# Shaping a nanobody for glycine cleavage system H protein

The starting design is a nanobody that lays its three CDR loops and part of its framework against a glutamate-rich, partly helical face of glycine cleavage system H protein.

Target sequence: MTKVTASLLYSEDHEWVQKLEGNRVRIGISDYAQDQLGDIVFVEHAEVNDQVTANEAMGTIESVKTASELYSPVSGTIVNVNEALEHAPEIINEEPYEAGWLIEVEMSNPAELDELLSESEYQNFVSEGEE

Starting nanobody: EVQLVESGGGLVQPGGSLTLSCAASGFTSTPDLMAWYRQAPGKKRELVAYILISGIAEYMKSVKGRFTISRDNAKNSVYLQMNSLRAEDTAVYYCAAWGKDPRSRYWGQGTLVTVSS

Predicted structure:
Amino acid sequence: MTKVTASLLYSEDHEWVQKLEGNRVRIGISDYAQDQLGDIVFVEHAEVNDQVTANEAMGTIESVKTASELYSPVSGTIVNVNEALEHAPEIINEEPYEAGWLIEVEMSNPAELDELLSESEYQNFVSEGEE
Amino acid sequence: EVQLVESGGGLVQPGGSLTLSCAASGFTSTPDLMAWYRQAPGKKRELVAYILISGIAEYMKSVKGRFTISRDNAKNSVYLQMNSLRAEDTAVYYCAAWGKDPRSRYWGQGTLVTVSS
């Protein structure tokens, strides 16, 4: 069973969203996504103050097997980035829901959260896609 | 040769405190990232906390507010202050440090922490 953390929201591009205070959210990739990618060796360096737009590419994640685009689940301004990933991208494989977070965003359109999948909806989405 | 040496493990009662220390040697420059991991019997090794050379730190959810990671860059040392210990904190604790190249992580041999009445 792919691990899915309760109280997170998920995109169909396998990114999770954790609500923080106000309109801030933390974003990472799911356990399913890191498992499909394999050993991660590089994450494109995002910068504070960069703009992201829901469902548009916001960066690249590379593994020993492949490279994949990251798609933002929300629109807004990046307000924090996980600097540890410059040195230790493998933390994403080890702790995708905790220490392996990617960015934090100040949302410009919080209603976009209503379009994301709940934990149970995401689990069903992953199970059906594996067919 | 890079070496990481942990110390400070032992037996402590629930609610007690311990301080773990790890001294790193053999690095050509101060490690940019140092961390503590732990492994309980029958479980996989998990990240407990990390700390960047700048002092920015991150913690796993179950230890946040109880554990504090710190480092002394002049000594290439990292510390873990563990307060309000619980039985589920029982594990072998490993120090980790990353070299200059990405994914160049080095491990210590571990120090056992047992929380039991």

Numbering runs sequentially along each chain, and residues belong to the nanobody unless marked as the target's. In CDR1, D32 and L33 rest against target H87. In CDR2, Y50 and L52 cover target N82 to A84, while E58 reaches target R26 and W101. In CDR3, W98, R103 and R105 gather around target E90. Framework residues Y37, L47 and K61 hydrogen-bond to target E94, E95 and E98, respectively.

Every structure and outcome here is a computed view of the interface, not a laboratory measurement. Each trial alters the template, meaning the best design so far.

## The loops around target H87

Problem: Trial 1 makes L to F at position 52 and P to E at position 102. L52 rests on target E83, and P102 grazes target E86 and H87. Do we lose affinity?

Solution: Yes, predicted affinity falls steeply, and no reliable binding pose emerges. The bulky ring may fit poorly, or the new acid may repel target E86, but the effects cannot be separated.

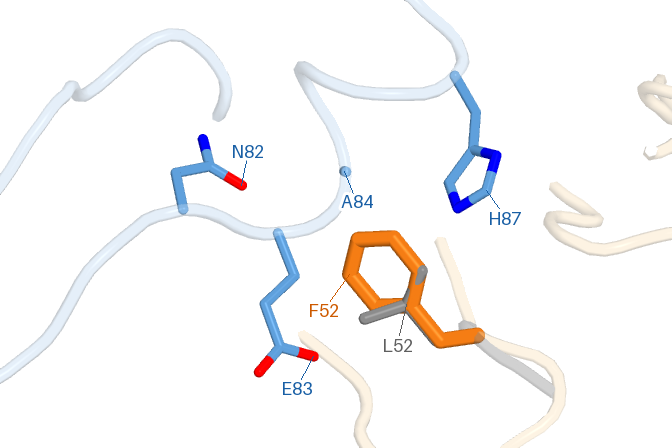
L (gray) to F (orange) at position 52, overlaid on the template's pose, with target N82, E83, A84 and H87 in blue. Dashes in these pictures mark polar contacts in a single prediction; only those that persist from model to model count as bonds in the text.

Problem: Trial 2 makes D to Q at position 32, where the aspartate lies against target H87. If built, would this variant beat the template?

Solution: Probably not; it is predicted to fall short. Glutamine only brushes the histidine, a loss that may outweigh the new packing by Y50, L52 and W98.

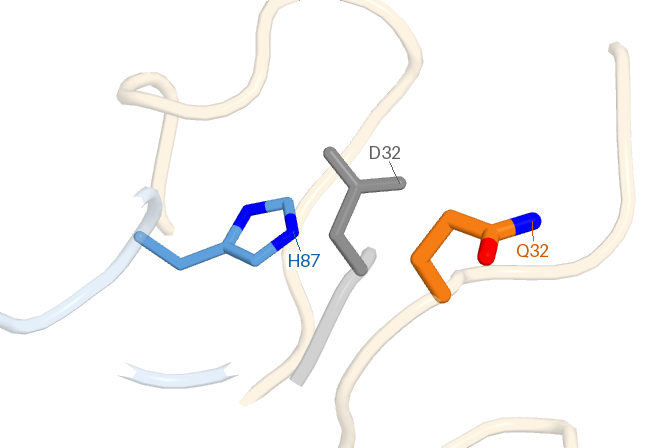
D to Q at position 32, with target H87.

## CDR3 and the helix bearing target E90

Problem: R105 leans on target E90 and forms a salt bridge with target E94. Does trial 3, R to H at position 105, make the binder less effective?

Solution: Yes, far less effective in the prediction, with no dependable pose. Histidine is shorter and mostly neutral, so it probably cannot sustain the salt bridge.

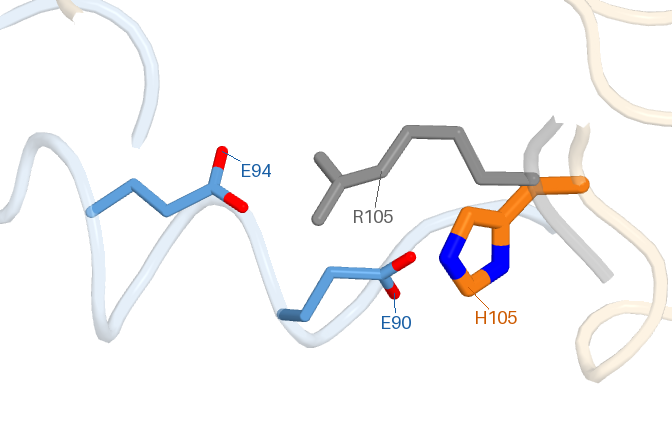
R to H at position 105, overlaid on the template's pose, with target E90 and E94.

Problem: Trial 4 makes D to L at position 32, beside target H87, and R to Y at position 105, beside target E90 and E94. Does this strengthen, weaken or preserve binding?

Solution: It weakens binding greatly, by this estimate, and the nanobody's placement is uncertain. Losing the positive charge is again a plausible cause, though the leucine's share is unknown.

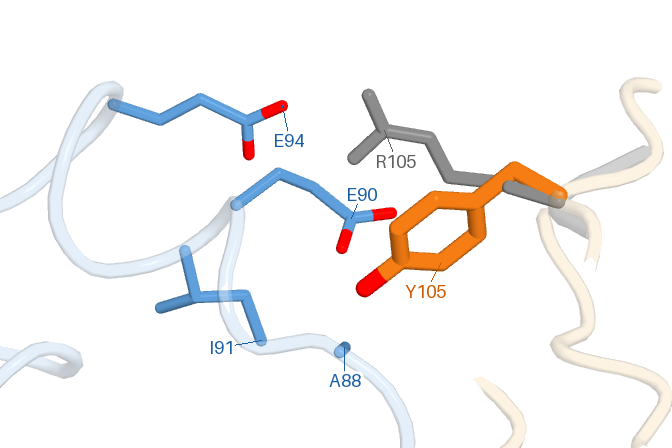
R to Y at position 105, overlaid on the template's pose, with target E90, I91 and E94.

Problem: Trial 5 makes W to Y at position 98 and R to S at position 103. W98 touches target A88 and E90, while R103 spans target I40, V41, H87, P89 and E90. Do we lose affinity?

Solution: Yes, computed affinity drops sharply, leaving no trustworthy pose. Serine seems too short to replace the arginine, but either change could be responsible.

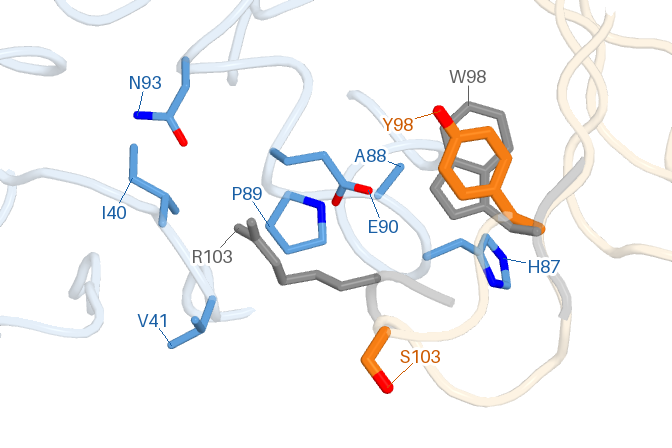
W to Y at position 98 and R to S at position 103, overlaid on the template's pose, with target I40, V41, A88 and E90.

Problem: Trial 6 makes only W to Y at position 98, where tryptophan covers target A88 and hydrogen-bonds to target E90. Would this variant outdo the template?

Solution: Probably not; it is expected to fall far short. Tyrosine keeps both contacts, so these do not explain the result. Elsewhere Y50 and L52 gain packing, but L52 leaves target E83 and K61 loses its bond to target E98. The larger ring may help seat the whole nanobody.

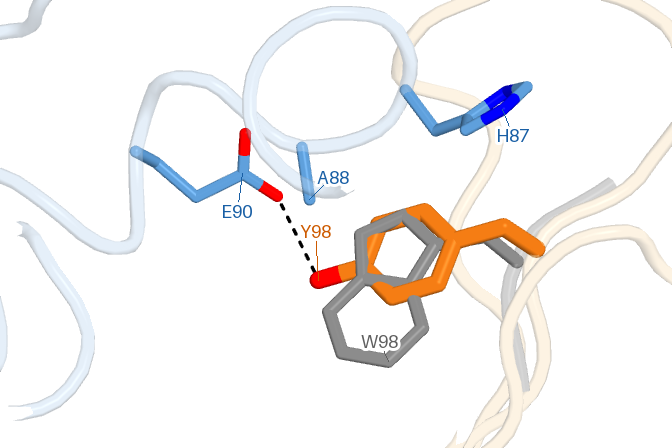
W to Y at position 98, with target H87, A88 and E90.

## The surface from target A84 to W101

Problem: Y50 hydrogen-bonds to target N82 and touches target A84 and A99. E58 forms a salt bridge with target R26 and a hydrogen bond with target W101. Does trial 7, Y to L at position 50 with E to D at position 58, make the binder less effective?

Solution: No, it is predicted to be more effective, and both changes enter the template. L50 keeps only target A84 and D58 only target W101, while R103 loses its contact with target V41 and its backbone bond to target H87. These losses do not explain the gain. Smaller side chains may sit more comfortably, but neither change can take the credit alone.

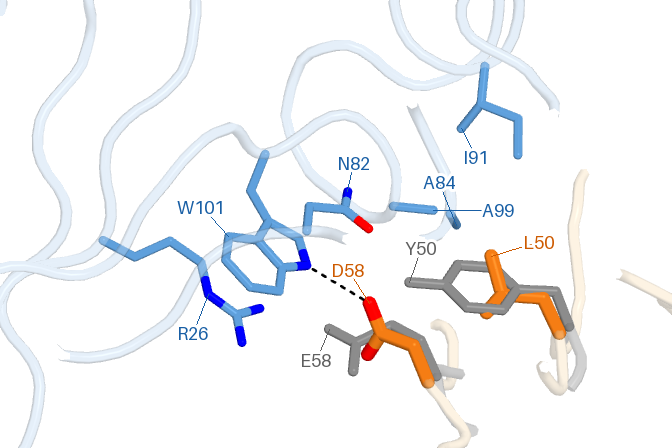
Y to L at position 50 and E to D at position 58, with target R26, N82, A84 and W101.

Problem: Trial 8 makes W to L at position 98, which contacts target A88 and E90, and R to H at position 105, which pairs with target E94. Is binding strengthened, weakened or preserved?

Solution: Much weakened, by this estimate, with no convincing pose. Leucine's side chain cannot hydrogen-bond and histidine carries little charge, so both glutamates may lose partners.

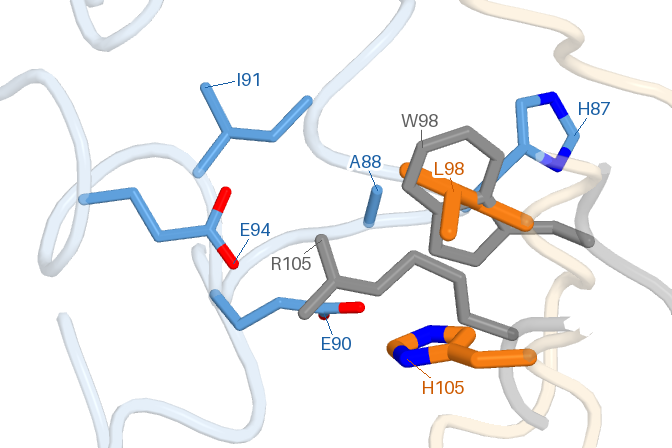
W to L at position 98 and R to H at position 105, overlaid on the template's pose, with target A88, E90 and E94.

Problem: L50 sits against target A84. If trial 9 makes L to I at position 50, do we lose affinity?

Solution: Yes, modelled affinity falls heavily, and the pose is unresolved. Isoleucine branches closer to the backbone than leucine or tyrosine, which may crowd this site.

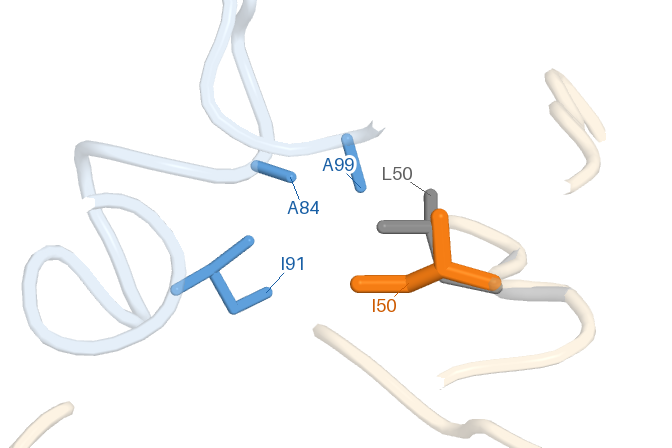
L to I at position 50, overlaid on the template's pose, with target A84, I91 and A99.

Problem: Trial 10 makes D to M at position 32, where the aspartate touches target H87. If built, would it bind better than the template?

Solution: Most likely, yes, according to the prediction, and M32 joins the template. Methionine stays against the histidine, L52 gains target A84, and R103 gains target V41 and the backbone of target I40. A flexible, nonpolar chain may suit the ring better than aspartate or glutamine does.

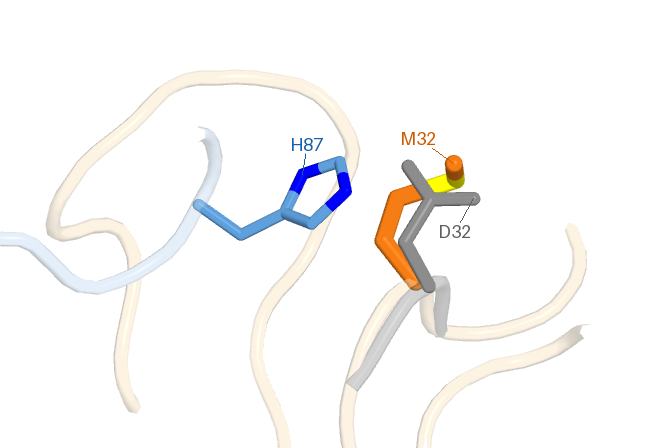
D to M at position 32, with target H87.

Problem: I56 only skims target E83. Does trial 11, I to R at position 56, render the binder less effective?

Solution: Yes, it is predicted to be far less effective. Arginine adds a hydrogen bond to target N80 and a salt bridge with target E83, so the contacts leave the decline unexplained. New polar bonds do not always repay the cost of shedding water.

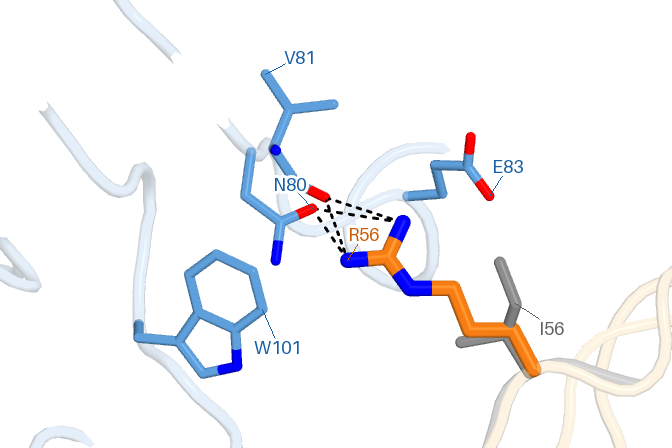
I to R at position 56, with target N80, E83 and W101.

## The flanks at target V41 and W101

Problem: R103 hydrogen-bonds to the backbone at target I40 and H87, lies along target V41 and P89, and forms a salt bridge with target E90. Does trial 12, R to N at position 103, strengthen, weaken or preserve binding?

Solution: It weakens predicted binding severely. Asparagine finds no lasting contact, the nanobody shifts, and L52 leaves target A84. The short, neutral side chain probably cannot link the target's strand and helix.

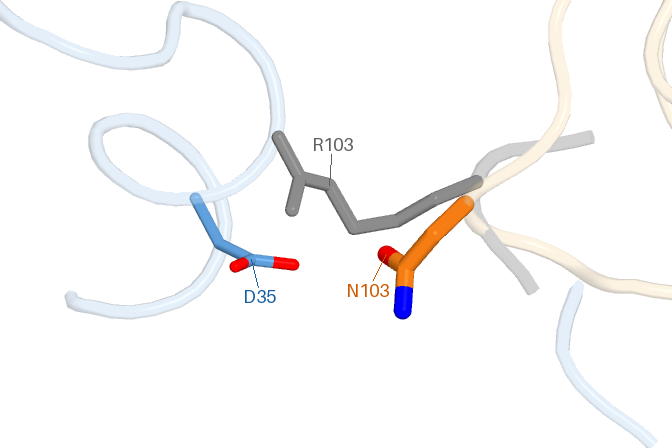
R to N at position 103, with the template laid onto the variant's pose and target D35 drawn.

Problem: Trial 13 makes D to E at position 58, which bonds to target W101, and R to Y at position 103, which reaches from target I40 to E90. Do we lose affinity?

Solution: Yes, a great deal, as computed. E58 keeps its hydrogen bond, but Y103 holds only target V41. The missing arginine is the likelier cause, although it is not isolated here.

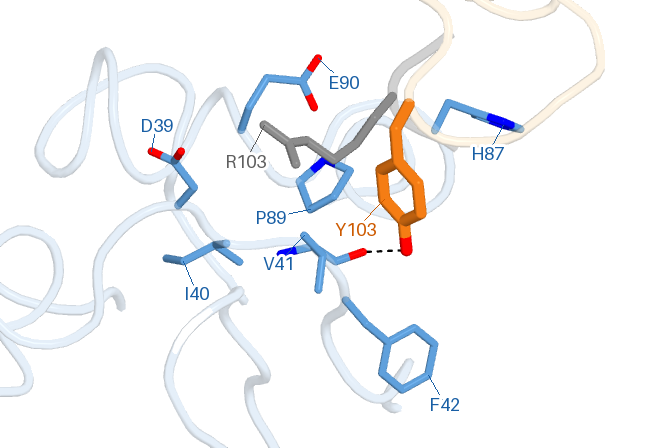
R to Y at position 103, with target I40, V41, P89 and E90.

Problem: Trial 14 makes D to I at position 58 and D to S at position 101. D58 bonds to target W101, and D101 lightly brushes target H87. Would this variant beat the template?

Solution: Probably not; it is predicted to trail far behind, without a settled pose. Isoleucine's side chain cannot accept a hydrogen bond, though the serine may also matter.

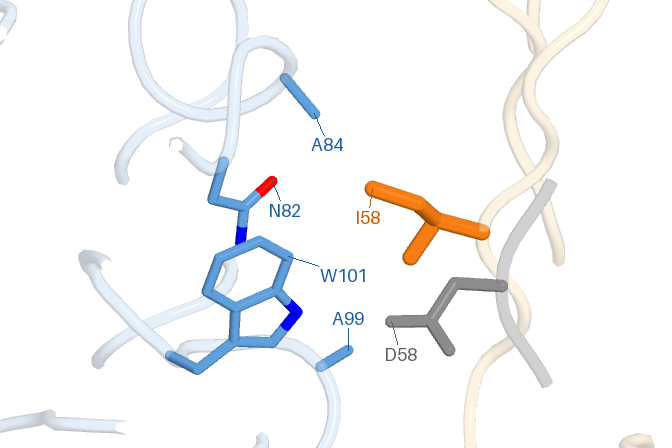
D to I at position 58, with target N82, A84, A99 and W101.

Problem: Trial 15 makes D to R at position 101, where contact with target H87 is faint. Is the binder less effective?

Solution: Yes, much less in the prediction, and no pose is reliable. So faint a contact hardly explains this. The aspartate may instead help shape CDR3, which already carries several positive charges.

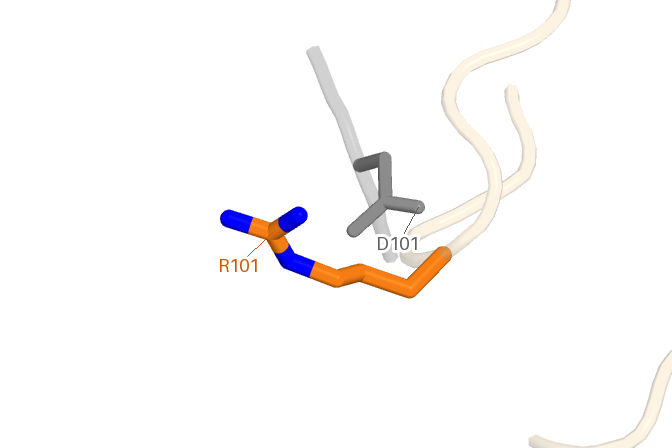
D to R at position 101, overlaid on the template's pose, with no target residue near enough to draw.

## The patch at target A84 and its surroundings

Problem: L33 and L52 both touch target A84, and L52 also meets target E83. Does trial 16, L to A at position 33 with L to D at position 52, strengthen, weaken or preserve binding?

Solution: It weakens binding greatly, by this estimate, and gives no credible pose. The pair probably strips away nonpolar packing while placing an acid beside target E83.

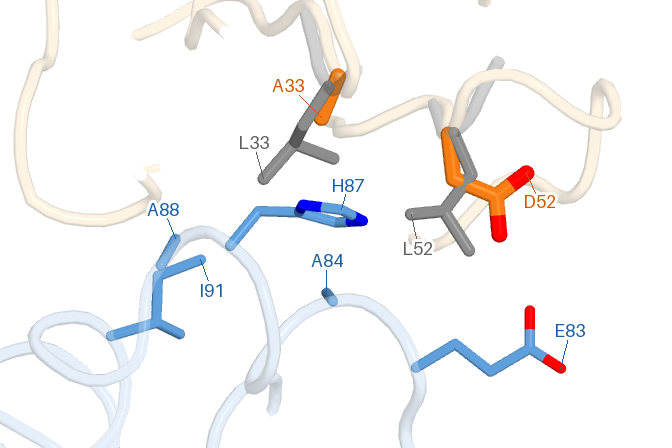
L to A at position 33 and L to D at position 52, overlaid on the template's pose, with target E83, A84 and H87.

Problem: Trial 17 makes only L to V at position 33, where leucine rests on target A84. Do we lose affinity?

Solution: Yes, expected affinity plunges, and the placement is doubtful. Valine is also nonpolar, which suggests that leucine's length and shape matter.

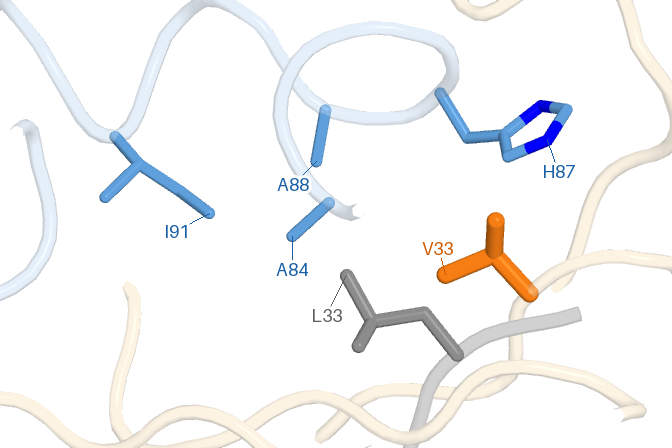
L to V at position 33, with target A84, H87, A88 and I91.

Problem: Trial 18 makes D to F at position 58, the partner of target W101, and R to H at position 103, which links target I40 and V41 to the helix at target E90. Would it surpass the template?

Solution: Probably not; it is modelled as far weaker, with no secure pose. Phenylalanine lacks aspartate's hydrogen-bonding oxygens and histidine lacks arginine's reach, so either could contribute.

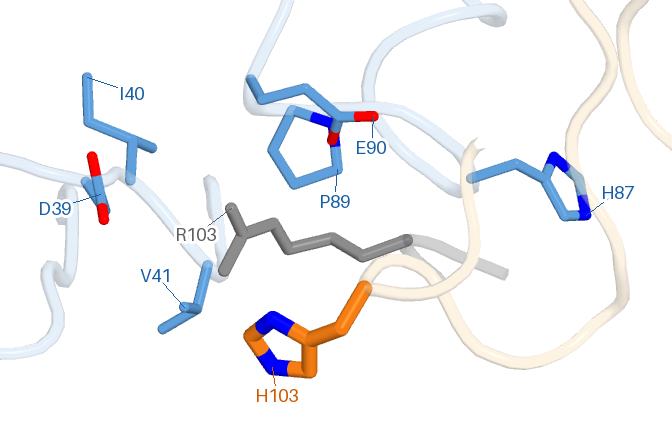
R to H at position 103, with target I40, V41, H87 and E90.

## The whole interface

The best design comes from trial 10. It carries D to M at position 32, Y to L at position 50 and E to D at position 58. It is predicted to bind better than the start, with a confidently modelled interface.

Final nanobody: EVQLVESGGGLVQPGGSLTLSCAASGFTSTPMLMAWYRQAPGKKRELVALILISGIADYMKSVKGRFTISRDNAKNSVYLQMNSLRAEDTAVYYCAAWGKDPRSRYWGQGTLVTVSS

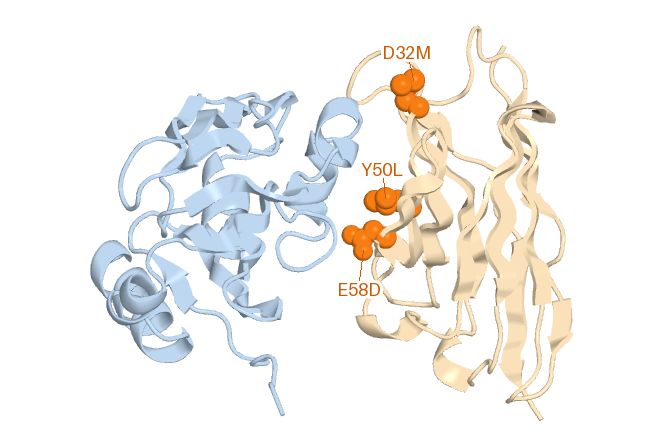
The final complex, with the target pale blue, the nanobody pale orange and side chains that differ from the start as orange spheres.

The predictions favor nonpolar side chains of particular shapes over target A84 and H87: leucines at positions 33, 50 and 52, and methionine at 32. Aspartate suits position 58, beside target W101, although its benefit is seen only together with L50. Around target E90 and E94, they favor tryptophan at 98 and long, positive arginines at 103 and 105, with R103 also reaching target I40 and V41. Framework residues Y37, L47 and K61 supply hydrogen bonds, but their importance is untested.

The predictions argue against replacing either arginine, shrinking the ring at 98, putting glutamine at 32, or branching near the backbone at 33 or 50. They also disfavor extra arginines at 56 and 101, which suggests that even this acidic target rewards positive charge only in particular places.